# Fitting a minibinder to the strand edge and helical face of GreB

How can one small protein satisfy both a strand edge, whose backbone needs hydrogen bonds, and a neighboring helix, whose greasy side chains lie among polar ones? This site on transcription elongation factor GreB, from Enterobacterales, poses that problem to a 66-residue minibinder.

Target sequence: MFKKLLTDDEFSRFQFFLALNPDYGEVIPETGGLRKVRWVSGGKGKRAGVRVIYFHQVKHYEIRLLLIYRKGIKDDLSPQEKAMLRLLNTRW

Starting binder: EIPFLGTTIRITKLEGNKLQIEFADGEKILAEAPNKPVKQPYSRKEEEKLVAKLDKQLEEYRKAQQ

The two are predicted to dock like this:
Amino acid sequence: MFKKLLTDDEFSRFQFFLALNPDYGEVIPETGGLRKVRWVSGGKGKRAGVRVIYFHQVKHYEIRLLLIYRKGIKDDLSPQEKAMLRLLNTRW
Amino acid sequence: EIPFLGTTIRITKLEGNKLQIEFADGEKILAEAPNKPVKQPYSRKEEEKLVAKLDKQLEEYRKAQQ
């Protein structure tokens, strides 16, 4: 699915980091509290890395991973994308 | 376009300042809660050191739970 972006080990490392640091990502305005974080893929060629959009659900002690993509292909979320992600997160 | 992940990491607080972390694939690891949040890296070199440290930490917790 997203193995072109991160290997299984890289994804585990990212999840471990985010579980220990759930508020590390920057809050994205007008999304109901979604956050964005840049994560470096391992090995050589770790220039752009990946961007992950996530939500830290404090009340339920969970982190919801919404999107992952190569940094550089998308700068900001459009208003339509923000609205869609708000809906998806609300109906988790 | 951009793939939707739609997955969840779960964190359970346990006694003794420990956390159970359940990864998206169902793997569970018992870890120590950090005393303070990790600072945002100022440089690519600091980011690389952070990643290497996390890699070692994760492997140590995995070994301890075999």
């Amino acid at each position: 699915m997203f193995k072109k972006l991160l290997t299984d080990d890289e994804f585990s490392r990212f999840q471990f980091f985010l579980a220990l640091n759930p508020d590390y990502g920057e809050v994205i305005p007008e999304t109901g509290g979604l956050r964005k974080v840049r994560w470096v893929s391992g090995g050589k060629g770790k220039r752009a890395g990946v961007r992950v959009i996530y939500f830290h659900q404090v009340k339920h002690y969970e982190i919801r991973l919404l999107l992952i993509y190569r940094k550089g292909i998308k700068d900001d979320l459009s208003p339509q994308e923000k609205a869609m992600l708000r809906l998806l997160n609300t109906r988790w | 376009e951009i793939p939707f992940l739609g997955t969840t990491i779960r964190i359970t607080k346990l006694e003794g300042n420990k956390l159970q972390i359940e990864f998206a694939d169902g793997e569970k690891i018992l870890a120590e809660a950090p005393n303070k949040p990790v600072k945002q890296p100022y440089s690519r070199k600091e980011e690389e050191k952070l990643v290497a440290k996390l890699d070692k930490q994760l492997e140590e917790y995995r070994k301890a739970q075999q």

Every structure here is computed, and every verdict on binding comes from a prediction about the interface, not from a measurement.

At the start, the binder's first strand pairs with the target strand from Y61 to L65, while its second strand and helix cover the target helix around F16. Each mutant is made from the parent, meaning the best design so far, and compared with it.

## I2M and L54T

Binder I2, in the opening loop, rests against target L67, Y69 and K74, while binder L54, in the helix, touches target R13, F16, F17 and W39. What do I2M and L54T do together?

Predicted binding is stronger, and this mutant becomes the parent. M2 keeps the same partners, the smaller T54 retains target F16 and F17, and binder P3 gains a backbone hydrogen bond to target I68. Extended backbone pairing may explain the gain, though neither substitution can be credited alone.

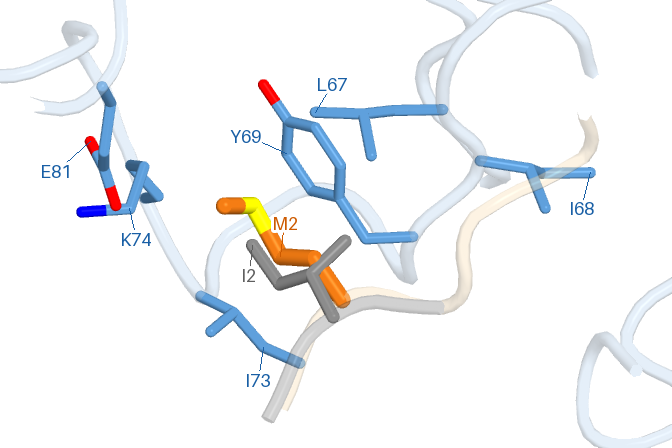
I2M beside target L67, Y69 and K74, with the old side chain gray, the new one orange and target residues blue. In every panel, a dashed line is a polar contact in that particular model; the text goes by what most predictions agree on, which may be fewer bonds.

## K39Y and T54D

The binder's loop residue K39 touches target D23, and its T54 meets target F16 and F17. How does the interface respond to K39Y with T54D?

The modelled interface deteriorates, so the parent stays. Y39 still touches D23. D54 trades F17 for target L20 and hydrogen bonds to target N21, which loses its bond to binder V38. Placing a carboxylate against this hydrophobic patch probably costs more than the new bond repays.

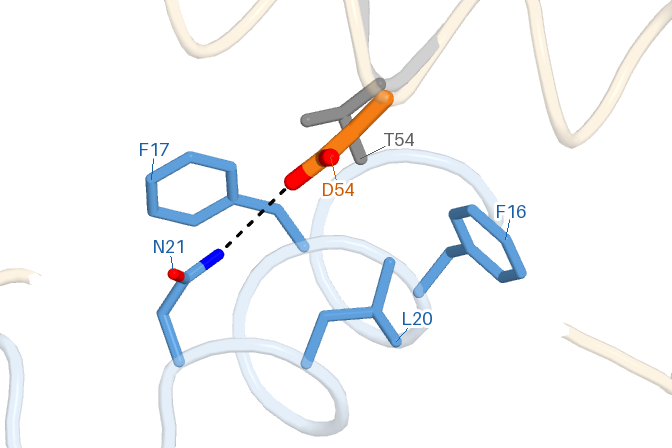
T54D among target F16, F17, L20 and N21.

## G6N, A24Y and L58A

Binder G6, in the first strand, and A24, in a loop, hydrogen bond through their backbones to target L65 and Q15 respectively. The binder's helical L58 leans on target R13 and F16. What follows from G6N, A24Y and L58A?

This mutant is expected to be a much weaker binder and is dropped. Both backbone bonds survive and Y24 spreads over target D8, F11, S12 and Q15, but A58 loses R13 and binder M2 leaves target Y69 and K74. Those losses may outweigh what the tyrosine adds.

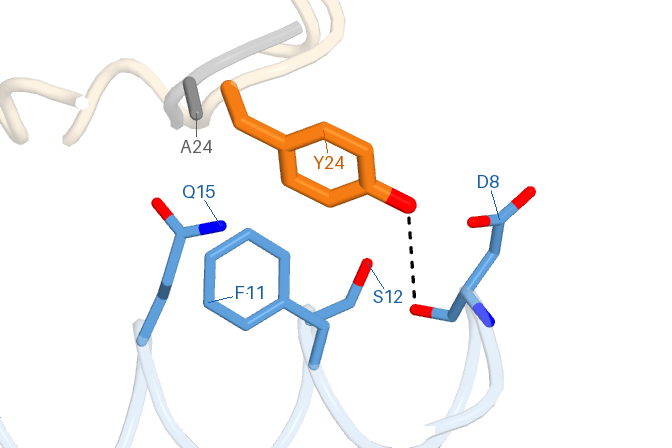
A24Y beside target D8, F11, S12 and Q15.

## R10S and D55R

Binder R10, in the first strand, forms a salt bridge with target E62, as the binder's helical D55 does with target R13. What happens with R10S and D55R?

Predicted binding is far weaker, and the parent stands. S10 only grazes target Y61 and E62, and R55 finds no lasting partner. Losing the bridges is a plausible cause, as is repulsion between R55 and target R13, but this mutant cannot separate them.

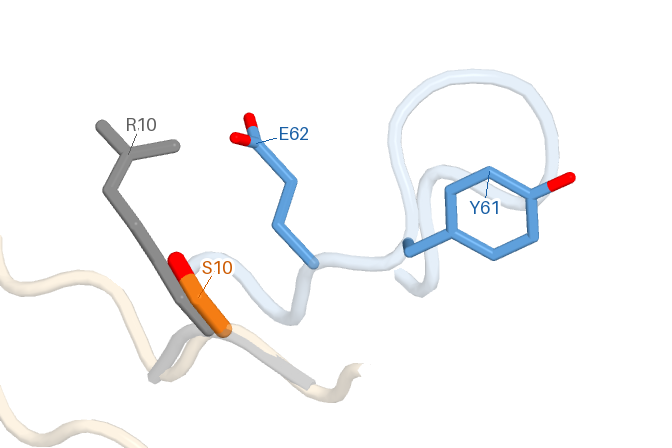
R10S near target Y61 and E62.

## F4I and V38A

In the binder's loops, F4 contacts target L66, L67 and L88, while V38 touches target Y24 and bonds through its backbone to target N21. Where do F4I and V38A lead?

Predicted binding is about the same, so neither is kept. I4 still reaches L67 and L88, and A38 keeps both of valine's partners. Smaller hydrophobic side chains apparently suffice here.

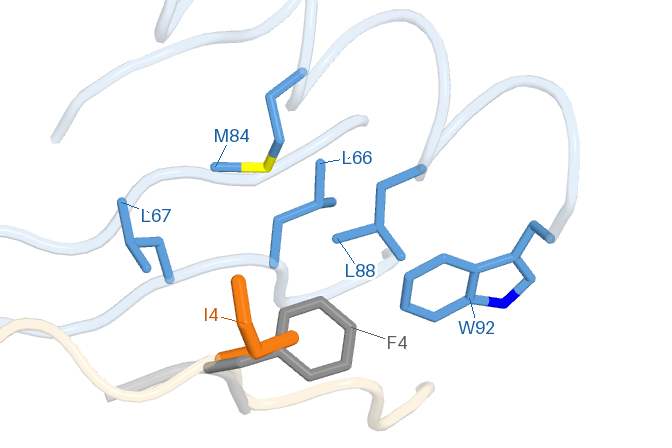
F4I beside target L66, L67 and L88.

## L5I and L58N

Binder L5, in the opening loop, nestles among target F2, L65, L67 and I68 and pairs with the backbone of target L66. Binder L58 covers target R13 and F16. What comes of L5I with L58N?

By the model, the mutant is much less likely to bind, and it is discarded. I5 preserves leucine's contacts, whereas N58 has no stable partner and nearby helix residues lose target F17 and W39. Suspicion falls on position 58, as it could with L58A, although neither substitution is tested alone.

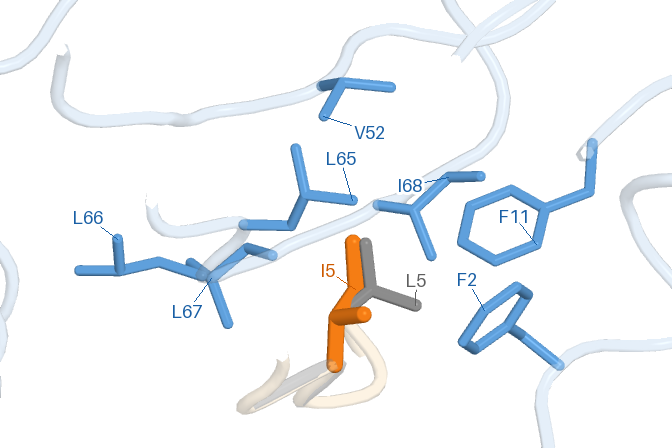
L5I among target F2, L65, L66, L67 and I68.

## P3A

Binder P3, in the opening loop, shares a backbone hydrogen bond with target I68. What does P3A do by itself?

The modelled interface improves, and P3A joins the parent. A3 keeps the bond and touches target F2, while binder L5 adds side-chain contact with target L66. Removing proline's ring probably lets the loop settle more comfortably along the target strand.

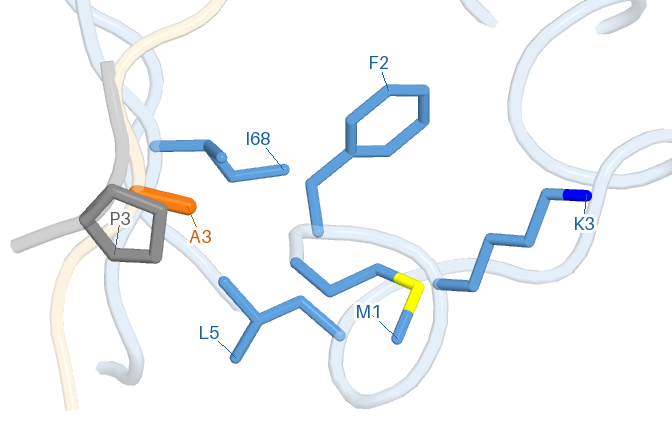
P3A near target F2 and I68.

## A52E

Binder A52 sits in the helix without a persistent target contact. Does A52E matter?

Predicted binding is essentially unchanged, and the parent keeps alanine. E52 has no regular partner either, so its charge presumably stays in water.

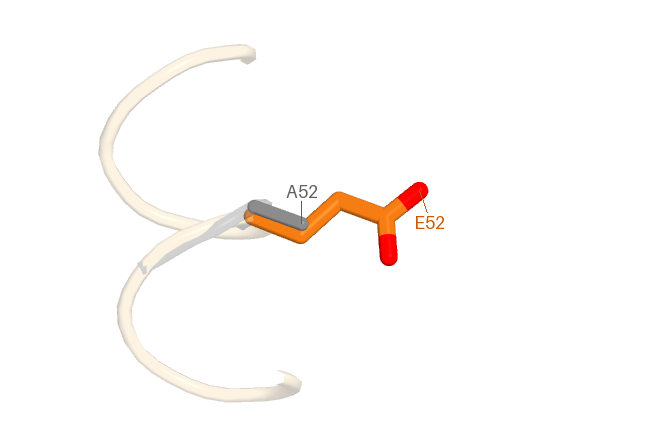
A52E, with no target residue close enough to draw.

## E1Q

At the binder's N terminus, E1 touches target K4. What is the effect of removing its charge with E1Q?

The model finds this mutant about as likely to bind, and it is not carried forward. Q1 merely brushes target L5, I68, Y69, R70 and I73, which suggests that the terminal side chain contributes little.

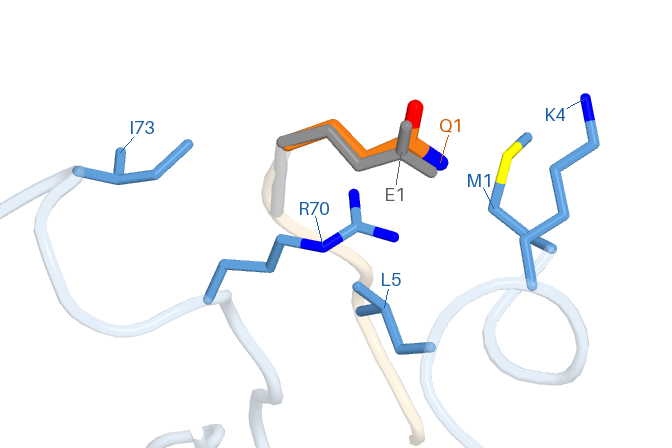
E1Q near target K4, L5, R70 and I73.

## L50Q

The binder's helical L50 lies against target F17. How does L50Q fare?

The modelled interface holds steady, and the parent is retained. Q50 only skims F17, so this hydrophobic contact appears dispensable.

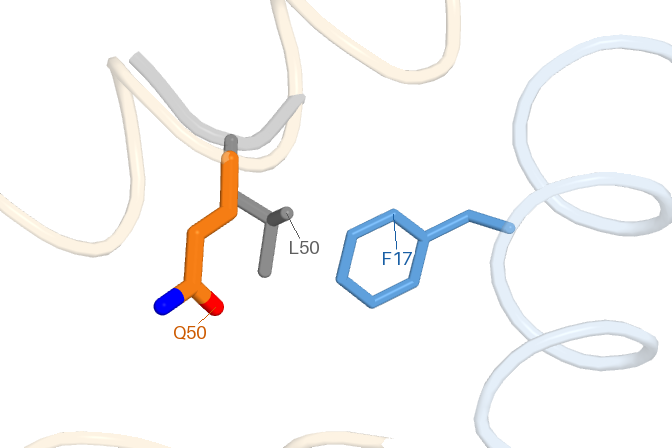
L50Q beside target F17.

## M2F and A3I

Binder M2 touches target L67, Y69 and K74, while binder A3 meets target F2 and bonds to target I68. What do the bulkier M2F and A3I bring?

Predicted binding hardly moves, and neither is adopted. The new phenylalanine exchanges target L67 for I73, and I3 adds side-chain contacts with target L5 and I68. The loop seems to accommodate bulk without profiting from it.

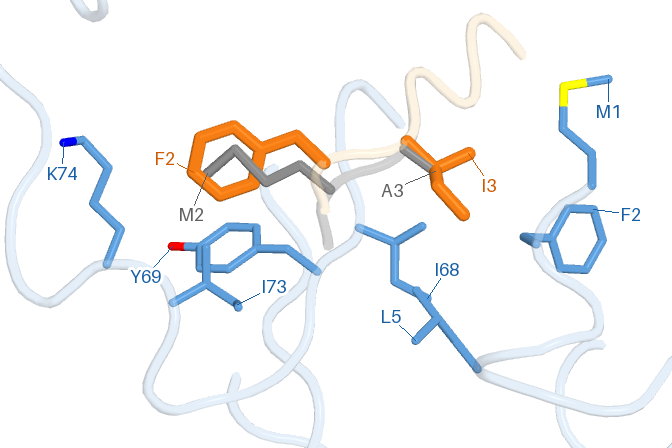
A3I and M2F among target F2, L5, I68, Y69, I73 and K74.

## M2V and A24I

Binder M2 again starts against target L67, Y69 and K74, with the backbone of binder A24 bonded to target Q15. What about M2V with A24I?

The mutant is expected to bind about as well as the parent, which stays. V2 loses K74, while I24 keeps its bond and rests on target F11 and Q15. The effects may cancel, or both may be small.

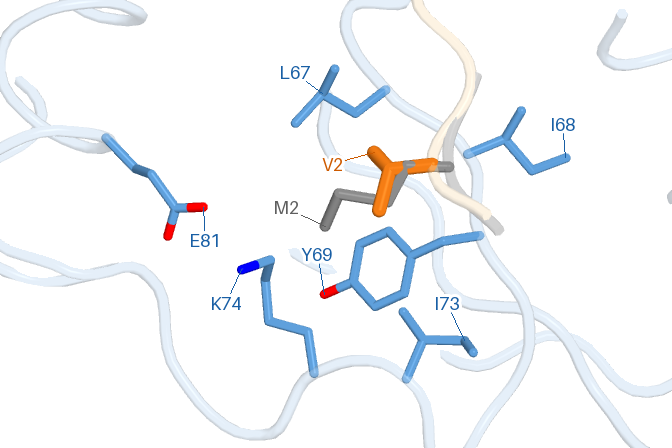
M2V beside target L67, Y69 and K74.

## T7K, D55A and Q57E

Binder T7, in the first strand, touches target L65 and pairs with its backbone. In the binder's helix, D55 bridges to target R13 and Q57 contacts target F16. What results from T7K, D55A and Q57E?

This mutant is expected to be a stronger binder and becomes the parent. K7 keeps the pairing and reaches target F11, plausibly using its long hydrocarbon stem. A55 still touches R13, E57 still touches F16, and binder Q40 gains a hydrogen bond to the backbone of target Y24. The credit cannot be divided, but the salt bridge to R13 is evidently not essential.

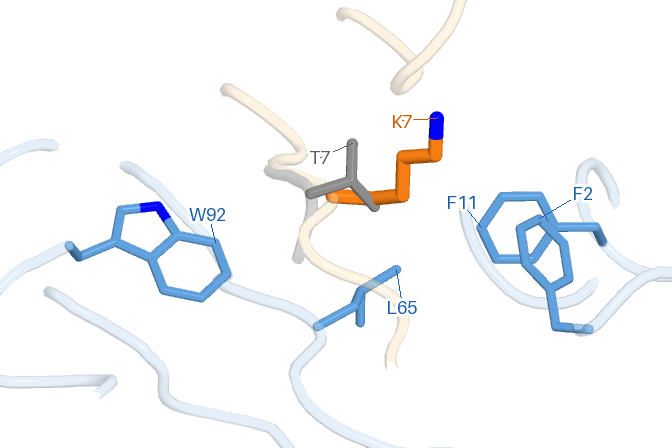
T7K among target F2, F11, L65 and W92.

## V51E

Binder V51, in the helix, sits against target W39. What does V51E do there?

The modelled interface deteriorates sharply, so valine stays. E51 makes no sustained contact, and binder V38 and Q40 lose their hold on target Y24. A charge probably suits this aromatic surface poorly, and the disturbance seems to spread to the loop.

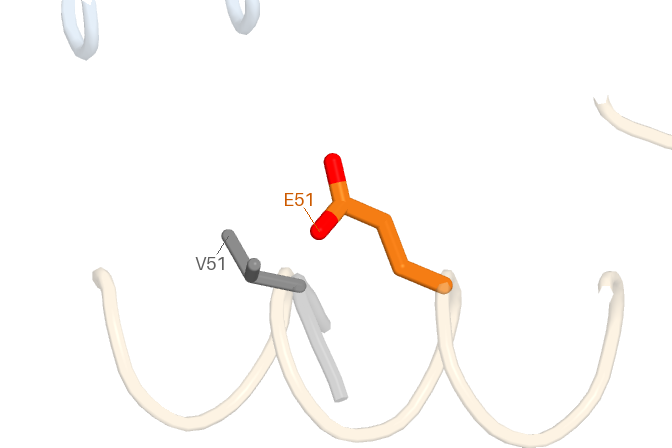
V51E, with the old binder laid onto the new pose and no target residue close enough to draw.

## I21P and E47D

Binder I21, in the second strand, contacts target F16, A19 and L20. The binder's helical E47 forms a salt bridge with target R38 and touches target V40. How do I21P and E47D play out?

Binding is far less likely, by the model, and the parent remains. The mutant cannot be placed reliably on the target, so contacts offer no explanation. Proline lacks a backbone NH and may disrupt the strand, while the shorter aspartate might also contribute.

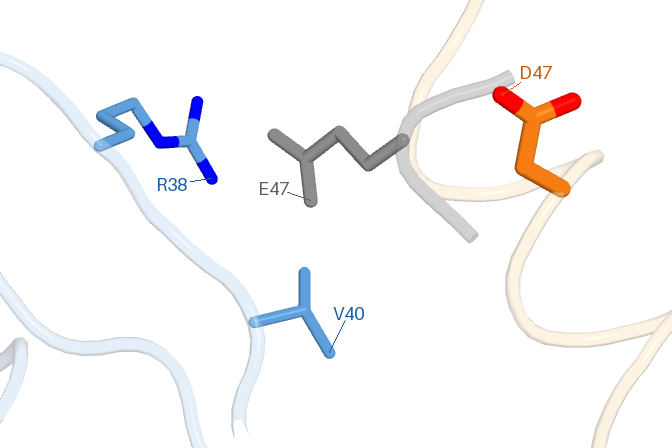
E47D near target R38 and V40, with the mutant laid onto the parent's pose.

## F4W, K7S and F23S

Binder F4 now lightly brushes target L66, L67 and L88, and binder K7 touches target F11 and L65. F23, in the binder's second strand, covers target S12, Q15 and F16. What do F4W, K7S and F23S add up to?

Predicted binding is much weaker, and the mutant is set aside. W4 fits against target L66, L67, L88 and W92, but S7 keeps only its backbone bond and S23 scarcely reaches Q15. The serines probably uncover more of the target helix than tryptophan can compensate for.

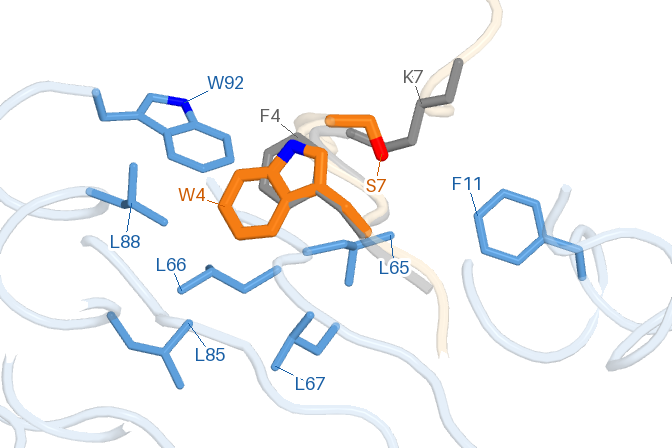
K7S and F4W among target F11, L65, L66, L67, L88 and W92.

## What GreB asks of a binder

The best design carries I2M, P3A, T7K, L54T, D55A and Q57E. Its interface is confidently modelled, and it is expected to be a much stronger binder than the starting design.

Final sequence: EMAFLGKTIRITKLEGNKLQIEFADGEKILAEAPNKPVKQPYSRKEEEKLVAKTAKELEEYRKAQQ

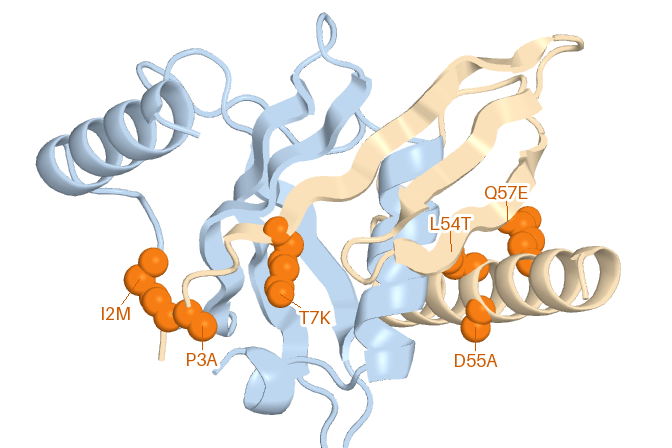
The final complex, with the target pale blue, the binder pale orange and side chains that differ from the start as orange spheres.

Along the strand edge, the predictions favor continued backbone pairing, from binder positions 3, 5, 6, 7, 9 and 11 to target I68, L66, L65, I63 and Y61. Alanine is preferred to proline at binder position 3. The best design lines this seam with hydrophobic L5, I9 and I11, extends K7 toward target F11, and sets positive R10 opposite target E62.

Over the helical face, the predictions favor hydrophobic cover: binder I21, F23 and L58 around target F16, and binder V51 against target W39. Binder Q40 and E47 add polar links to target Y24 and R38. Binder positions 1, 50 and 52 tolerate the polar substitutions tried, and position 2 accepts varied hydrophobic residues.

The clearest thing to avoid in the binder is glutamate at 51. Less certainly, because each comes with other substitutions, the predictions also disfavor aspartate at 54, arginine at 55, proline at 21, serine at 10 or 23, and a small or polar residue at 58.